Target, nitric oxide reductase activation protein from Thermonema (possibly a single domain): MDIRFYWEQYNSNRPHEVSEATFRSLCLLYPVVYVLTADGKLDLVERHFLKQMEKSSDSGNDLLHLEVLHIAQNRDAYRPLFVDALHDLLQKGDIKADTIFHSMLLAARCSYNDWKNNAIYAQYPAWAEVPVKLLAVFLQASEEKSSLSEAEKQAIVEMMEALTGDATPYAQEIEAADL

Starting design, a 94-residue minibinder: MTFADLKDFDPLSEKDQKAFLALIKDLVAGGLEGSLTSKNIAVGLNIIFDVRDHNPELKKEILKELKEGLKNAEKYSKKQYYAIEYSKRILERN

Co-folded model of the target and the binder:
Amino acid sequence: MDIRFYWEQYNSNRPHEVSEATFRSLCLLYPVVYVLTADGKLDLVERHFLKQMEKSSDSGNDLLHLEVLHIAQNRDAYRPLFVDALHDLLQKGDIKADTIFHSMLLAARCSYNDWKNNAIYAQYPAWAEVPVKLLAVFLQASEEKSSLSEAEKQAIVEMMEALTGDATPYAQEIEAADL
Amino acid sequence: MTFADLKDFDPLSEKDQKAFLALIKDLVAGGLEGSLTSKNIAVGLNIIFDVRDHNPELKKEILKELKEGLKNAEKYSKKQYYAIEYSKRILERN
């Protein structure tokens, strides 16, 4: 199915429609949201995100921020929709599975330095500038962790299994990195 | 007055409680439409977390206002709807 089909499904459940560009941004952010909320600390993630929003001198993407918070609150209900939409993006070559994996890993570690040093932002398609900047701001404002919780590791493995059909190499990479 | 004016909100101050409740009533009535930036909404939502965690009586009063307002939600702008609905969901979540 084409990504526009999933975009229309998303809008059918919203009192206010989002643009296709906003929906594409949500697709790219969904795996990161999935892992950040994995251990049931939704309140902490939301409060951190909101605190950064209230300090911002530029809030040009008000609707994307609000949609991200909505997705975070309804993560499990949205999983089939965003996984299916991500399959279309992967099939079309808009993004690589390894980029999604590394983005989740770095988001869970809150590692802006590794994000920047490994040029993860450059692995995204050119049209993804908005969601990439949102993630970078979140990482830059976060305190880096040296390890992941079991819930975070499980969320990454589950997402990679859903997206690729074989999470084994990603689970092995997490174990080898002693996270 | 807007949500940003209460960024140093004290959930145990009667003055701050009354001011925030008045802002919630204004939000539901559409009186804050011109000030509903992402920044202003974020301040208001952070106050909602503090109310939920520290003032159960004010939580009850605010939930009453939000639920009553949502009976007419189809007339709300996108930002007004998000501010009201998300506040309600935070207050109801433990």
């Amino acid at each position: 199915m084409d990504i526009r089909f999933y975009w229309e499904q998303y809008n059918s459940n919203r009192p206010h429609e989002v643009s296709e560009a906003t929906f594409r941004s949500l697709c790219l952010l969904y795996p990161v949201v999935y892992v950040l909320t994995a251990d049931g600390k939704l309140d902490l993630v939301e409060r951190h995100f909101l605190k950064q929003m209230e300090k911002s001198s530029d809030s040009g993407n008000d609707l994307l921020h609000l949609e991200v918070l909505h997705i975070a609150q309804n993560r499990d209900a949205y999983r089939p929709l965003f996984v299916d939409a991500l399959h279309d993006l992967l099939q079309k070559g808009d993004i690589k599975a390894d980029t999604i994996f590394h983005s989740m890993l770095l988001a869970a570690r809150c590692s802006y330095n590794d994000w920047k040093n490994n040029a993860i932002y450059a692995q995204y398609p050119a049209w993804a500038e908005v969601p990439v900047k949102l993630l970078a701001v979140f990482l830059q404002a976060s305190e880096e962790k040296s390890s992941l919780s079991e819930a975070e590791k499980q969320a990454i493995v589950e997402m990679m299994e859903a997206l690729t059909g074989d999470a084994t190499p990603y689970a092995q990479e997490i174990e080898a990195a002693d996270l | 007055m807007t949500f940003a004016d209460l960024k140093d909100f004290d959930p145990l101050s009667e003055k701050d409680q009354k001011a925030f409740l008045a802002l919630i009533k204004d939000l539901v009535a559409g009186g804050l439409e011109g000030s509903l930036t992402s920044k202003n909404i974020a301040v208001g939502l952070n106050i909602i977390f503090d109310v939920r965690d520290h003032n159960p009586e004010l939580k009850k009063e605010i939930l009453k206002e939000l639920k009553e307002g949502l009976k007419n939600a189809e007339k709300y702008s996108k930002k007004q709807y998000y501010a009201i609905e998300y506040s309600k969901r935070i207050l109801e979540r433990n």

The site is a largely helical surface running from target Leu42 to Gln73, where leucines lie among charged side chains, plus loops around His16 and Ser56. The binder meets it mainly with its third and fifth helices. Every structure and outcome here is computed: a model's rating of the interface settles each comparison, with no experiment behind it.

Each candidate is made from, and compared with, the template, meaning the best design so far. Mutations are always in the binder.

## Candidate 1

Q: Binder Phe49 lies against target Asp43, Glu46, Arg47 and Leu50, while binder Asp53 only grazes Arg47. What does Phe49Tyr + Asp53Thr do?

A: The candidate comes out behind in the prediction. Tyr49 hydrogen-bonds to target Glu46, but binder Tyr86 loses its own bond to that glutamate, and Thr53 makes no lasting contact. The new bond may merely replace an old one, though neither mutation can be blamed separately.

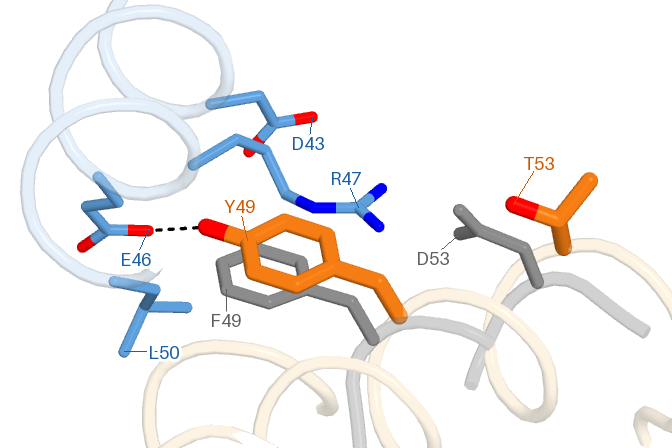
Phe49Tyr + Asp53Thr near target Asp43, Glu46, Arg47 and Leu50, with old side chains in gray, new ones in orange and target residues in blue. Throughout, dashed lines are the polar contacts of just the one model drawn; the description keeps to bonds found in a majority of the models.

## Candidate 2

Q: Binder Ala42 nestles among target Leu50, Met53 and Glu54. How does Ala42Val fare?

A: It is expected to be a weaker binder. Val42 keeps target Leu50 and Glu54 but loses Met53, and binder Lys39 and Phe49 each give up a contact. In this template, the branched side chain may shift how the helix sits.

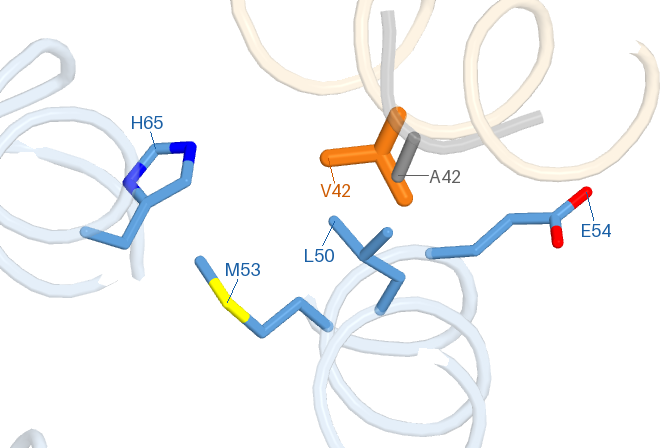
Ala42Val with target Leu50, Met53, Glu54 and His65.

## Candidate 3

Q: What happens with Ala42Leu, at the same spot beside target Leu50, Met53 and Glu54?

A: The mutation is predicted to be severely damaging. The model cannot place the binder with confidence, so there are no new contacts to read. Leucine's shape may fit this space poorly.

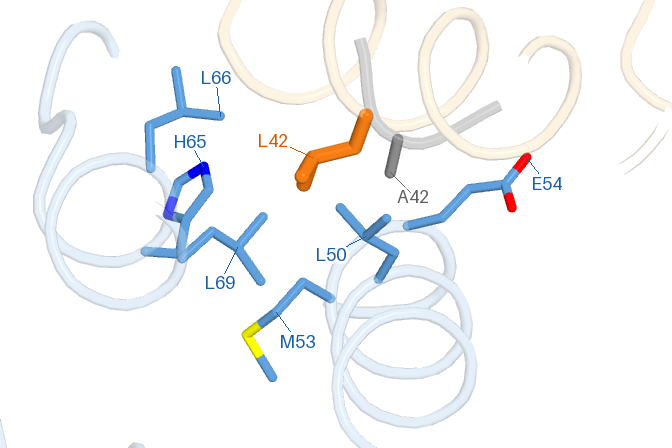
Ala42Leu with target Leu50, Met53, Glu54, His65, Leu66 and Leu69.

## Candidate 4

Q: Binder Arg93 touches target Leu42 and forms salt bridges with Asp43 and Glu46, two acids that binder Phe49 also contacts. What follows from Phe49Tyr + Arg93Glu?

A: By the model, this candidate is far less likely to bind, and no reliable arrangement emerges. Glu93 would bring a negative charge toward the target's acids, so repulsion is plausible, but Tyr49 may share the responsibility.

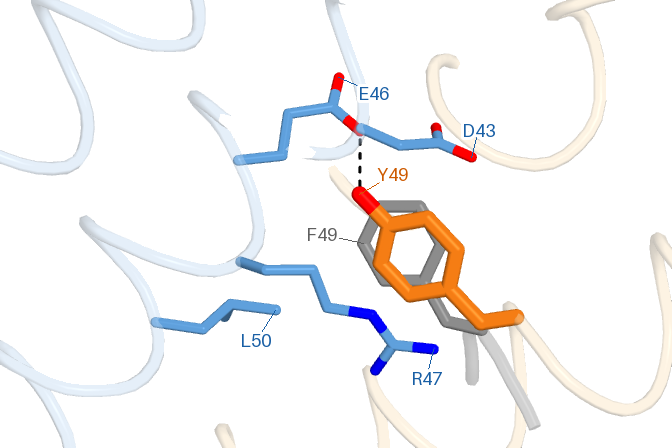
Phe49Tyr with target Asp43, Glu46, Arg47 and Leu50.

## Candidate 5

Q: Binder Ser38 rests against target Asp62 and bonds to it through its own backbone, while binder Ala42 meets target Leu50, Met53 and Glu54. How does Ser38Thr + Ala42Tyr compare?

A: It is inferior by the score. Thr38 still bonds to target Asp62, and Tyr42 keeps alanine's partners while adding a hydrogen bond to His65. Binder Lys39 moves from target Glu54 to the backbone of Ser56. These contacts do not explain the decline.

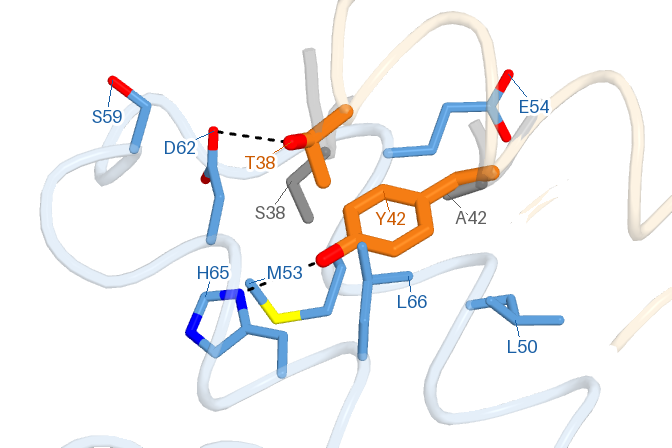
Ser38Thr + Ala42Tyr with target Leu50, Met53, Glu54, Asp62 and His65.

## Candidate 6

Q: Binder Arg52 forms a salt bridge with target Asp43, and binder Lys79 forms one with target Asp62. What is the effect of Arg52His + Lys79Leu?

A: The pair comes out ahead in the prediction and becomes the template. His52 has no stable partner, while Leu79 settles against target Leu63. Binder Asn46 gains contact with target Lys51, and binder Asp50 loses its salt bridge to Arg47. Burying leucine against leucine may outweigh charge pairs, which often add little when exposed to water, although the two mutations are not separated here.

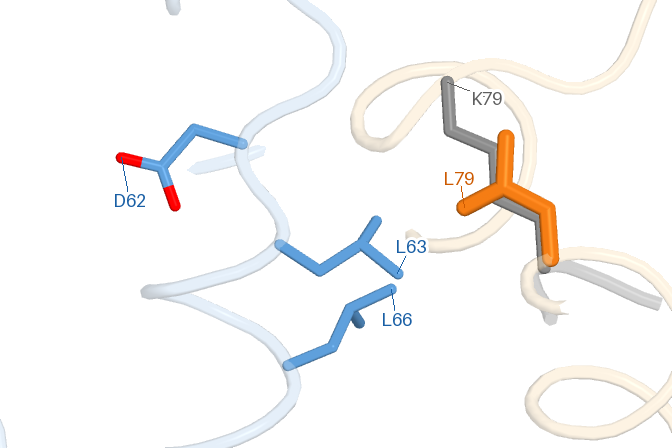
Lys79Leu with target Asp62, Leu63 and Leu66.

## Candidate 7

Q: In the new template, binder Arg89 hydrogen-bonds to target Asn74. What does Arg89Phe do?

A: The model makes this candidate less likely to bind. Phe89 leans on target Gln73 and cannot form arginine's hydrogen bond. With only that polar neighbor, the ring seemingly gains too little to cover the loss.

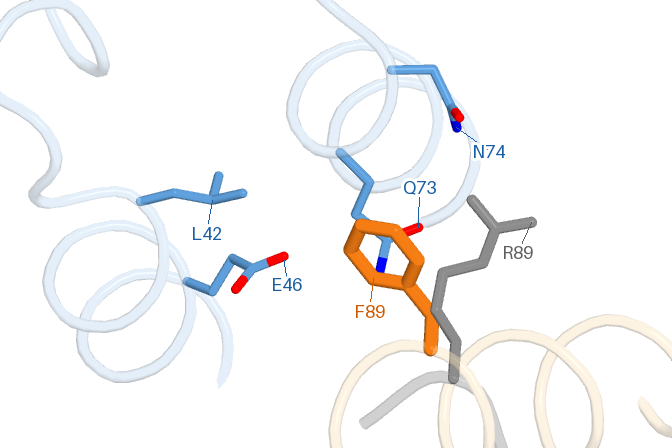
Arg89Phe with target Leu42, Glu46, Gln73 and Asn74.

## Candidate 8

Q: Binder Arg93, in a loop at the chain's end, pairs with target Glu46. How does Arg93Phe fare?

A: It falls far behind in the prediction, and the binder's position becomes uncertain. Since this mutation stands alone, it suggests that the acidic patch needs a positive partner here, as does the earlier result involving Glu93.

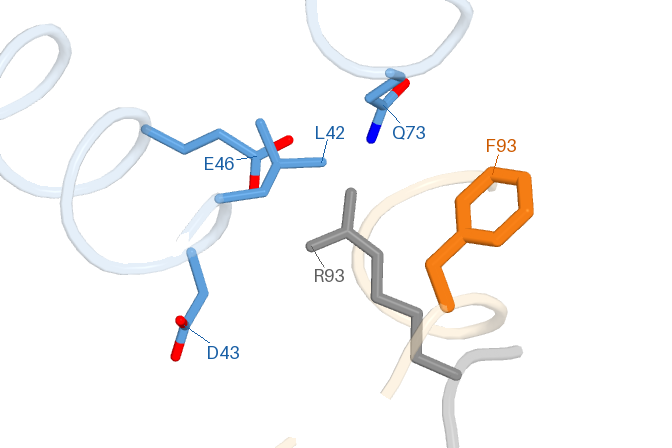
Arg93Phe with target Leu42, Asp43, Glu46 and Gln73.

## Candidate 9

Q: Binder Asn46 touches target Lys51 and hydrogen-bonds to Glu54, and binder Phe49 covers target Glu46, Arg47 and Leu50. What comes of Asn46Tyr + Phe49Ile?

A: A much weaker binder is expected, and the model finds no convincing complex. Removing a compact polar group and a flat ring together probably disrupts the fit of the third helix, but each mutation's share is unknown.

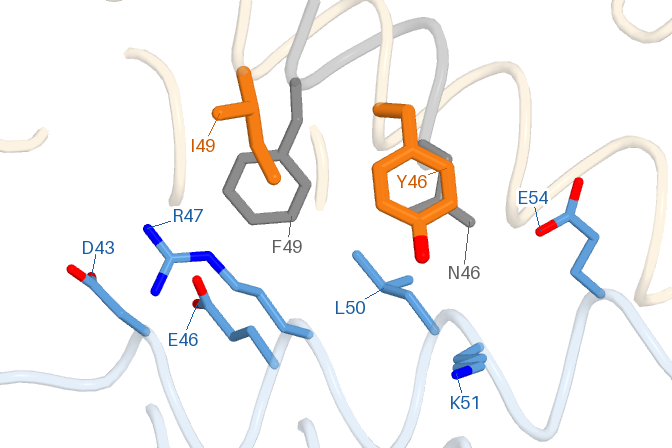
Asn46Tyr + Phe49Ile with target Glu46, Arg47, Leu50, Lys51 and Glu54.

## Candidate 10

Q: Binder Asn46 bonds to target Glu54, and binder Arg89 to target Asn74. What about Asn46Tyr + Arg89Leu?

A: The combination is predicted to be damaging. Tyr46 lies on target Leu50 and bonds to the backbone of Lys51, Leu89 meets Gln73, and both original hydrogen bonds disappear. Binder Ile41 and Val43 also lose their contacts, hinting that the bulky tyrosine displaces their helix, though Leu89 may contribute too.

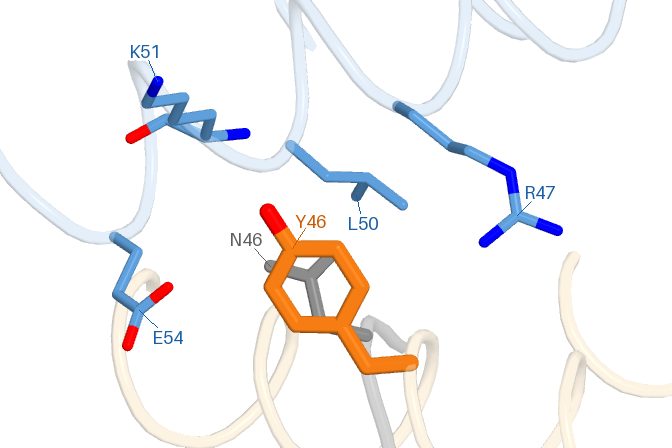
Asn46Tyr with target Arg47, Leu50, Lys51 and Glu54.

## Candidate 11

Q: Binder Phe49 sits over target Glu46, Arg47 and Leu50. What does Phe49Tyr do by itself?

A: By the score, it is far inferior. Tyr49 keeps those neighbors, reaches target Asp43 and hydrogen-bonds to Glu46. Meanwhile binder Tyr86 picks up target His70, and binder Arg89 lets go of Asn74. The hydroxyl may disturb the nearby fifth helix, but the contacts hardly account for so large a drop.

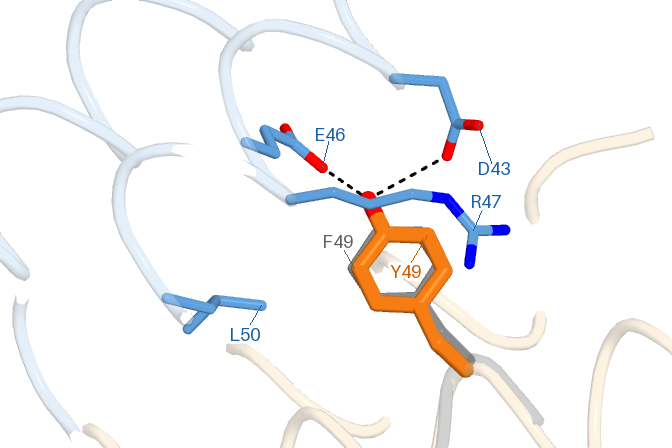
Phe49Tyr with target Asp43, Glu46, Arg47 and Leu50.

## Candidate 12

Q: Binder Leu79 touches target Leu63, and binder Arg89 bonds to target Asn74. Where does Leu79Lys + Arg89Phe land?

A: It lands far behind in the prediction. Lys79 only brushes target Asp62 and Leu63, Phe89 rests on Gln73, and binder Asn46 loses target Lys51. Arg89Phe alone costs less on this template, which suggests that Leu79 is valuable and helped drive the gain in candidate 6.

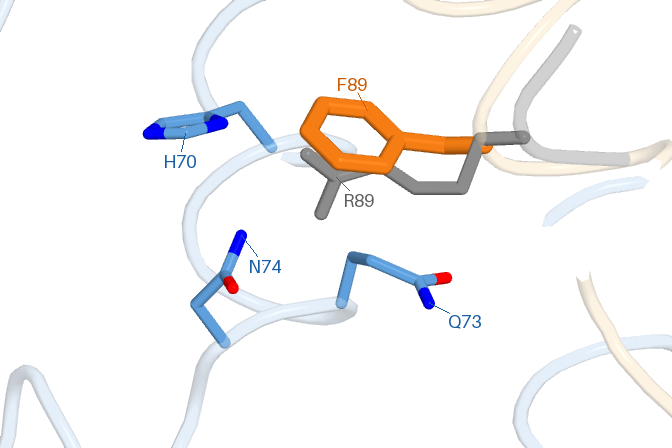
Arg89Phe with target His70, Gln73 and Asn74.

## Candidate 13

Q: Binder Ala42 contacts target Leu50, Met53 and Glu54, and binder Arg89 still bonds to target Asn74. What does Ala42Val + Arg89Phe give?

A: This candidate is expected to be a stronger binder, and it becomes the template. Val42 retains all of alanine's partners, and Phe89 now reaches target Leu42 as well as Gln73. Binder Lys39 and Asn46 gain hydrogen bonds to the target's backbone, while binder Ile41 loses target Leu66.

Each mutation fared worse alone, although valine was tried on the earlier template. Together they may seat the binder a little differently, giving both side chains nonpolar partners.

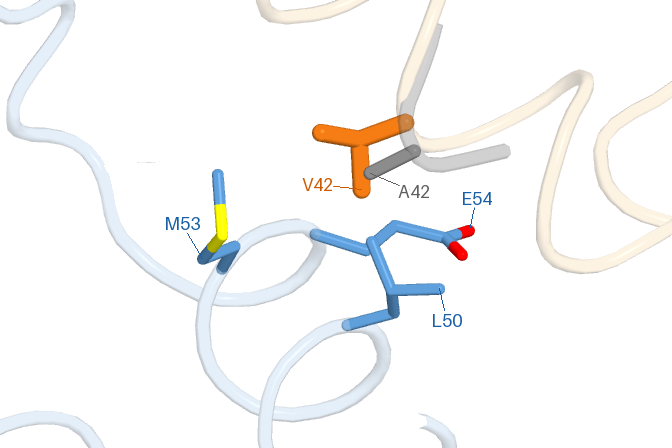
Ala42Val with target Leu50, Met53 and Glu54.

## Candidate 14

Q: Binder Ala19, in the first helix, has no persistent contact with the target. What does Ala19Lys do?

A: It is predicted to be advantageous and is carried into the template. Lys19 stays clear of the target too. Binder Lys39 shifts its hydrogen bond from the backbone of target Glu54 to that of Met53, and binder Lys78 loses target Leu63. The contacts offer no clear explanation, so any effect is presumably indirect.

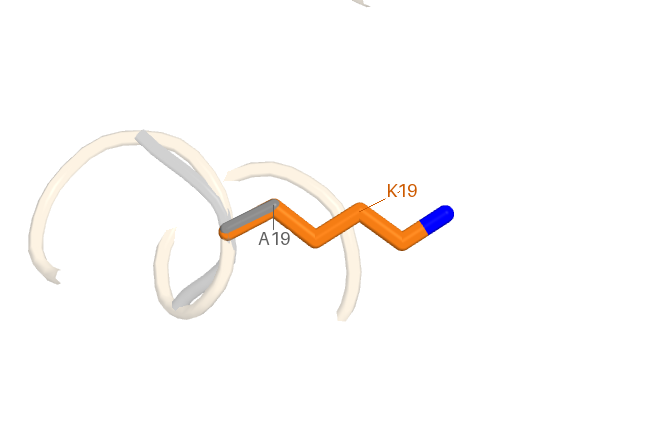
Ala19Lys, with no target residue near enough to draw.

## Candidate 15

Q: Binder Asp5, in a loop, and Glu74, in the fourth helix, both lack regular contact with the target. How does Asp5Glu + Glu74Lys fare?

A: The model rates it less likely to bind. Neither new side chain engages the target. Binder Lys39 gains a bond to the backbone of target Asp58, while binder Phe89 loses target Leu42. That loss may matter, but how these distant mutations cause it is unclear.

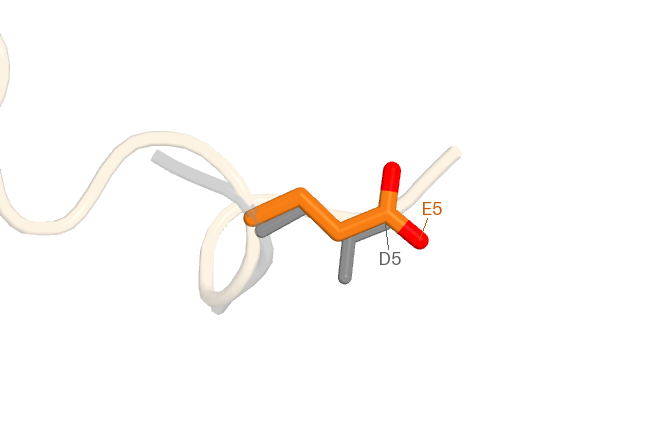
Asp5Glu, with no target residue near enough to draw.

## The resulting design

Candidate 14 is the best overall, carrying Ala19Lys + Ala42Val + Arg52His + Lys79Leu + Arg89Phe. It is far superior to the start by the score, and its interface is modelled with confidence.

Final sequence: MTFADLKDFDPLSEKDQKKFLALIKDLVAGGLEGSLTSKNIVVGLNIIFDVHDHNPELKKEILKELKEGLKNAEKYSKLQYYAIEYSKFILERN

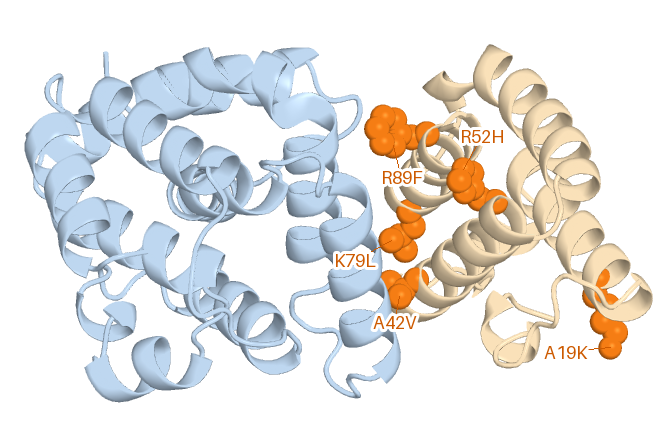
The whole final complex, with the target in pale blue, the binder in pale orange and side chains that differ from the start as orange spheres.

## What the target wants

The predictions favor nonpolar cover for target Leu50, supplied by binder Val42, Leu45 and Phe49, with the compact, polar Asn46 bonding to target Glu54. On the fifth helix, binder Tyr82 and Tyr86 cover target leucines while bonding to Glu67 and Glu46 respectively, though neither is tested by mutation. Leucine is preferred to lysine at binder position 79, even though it has no steady contact in the final model. Val42 and Phe89 are favored as a pair.

At the edges, the predictions favor a positive Arg93 facing target Asp43 and Glu46, while binder Ser38 and Lys39 hold target Asp62.

On the binder, they argue against tyrosine at 49, leucine at 42 and removing the charge at 93. Tyrosine at 42 or 46 also looks unpromising, though it appears only alongside other mutations. An added hydrogen bond does not guarantee better predicted binding, and a mutation's value can depend on what accompanies it.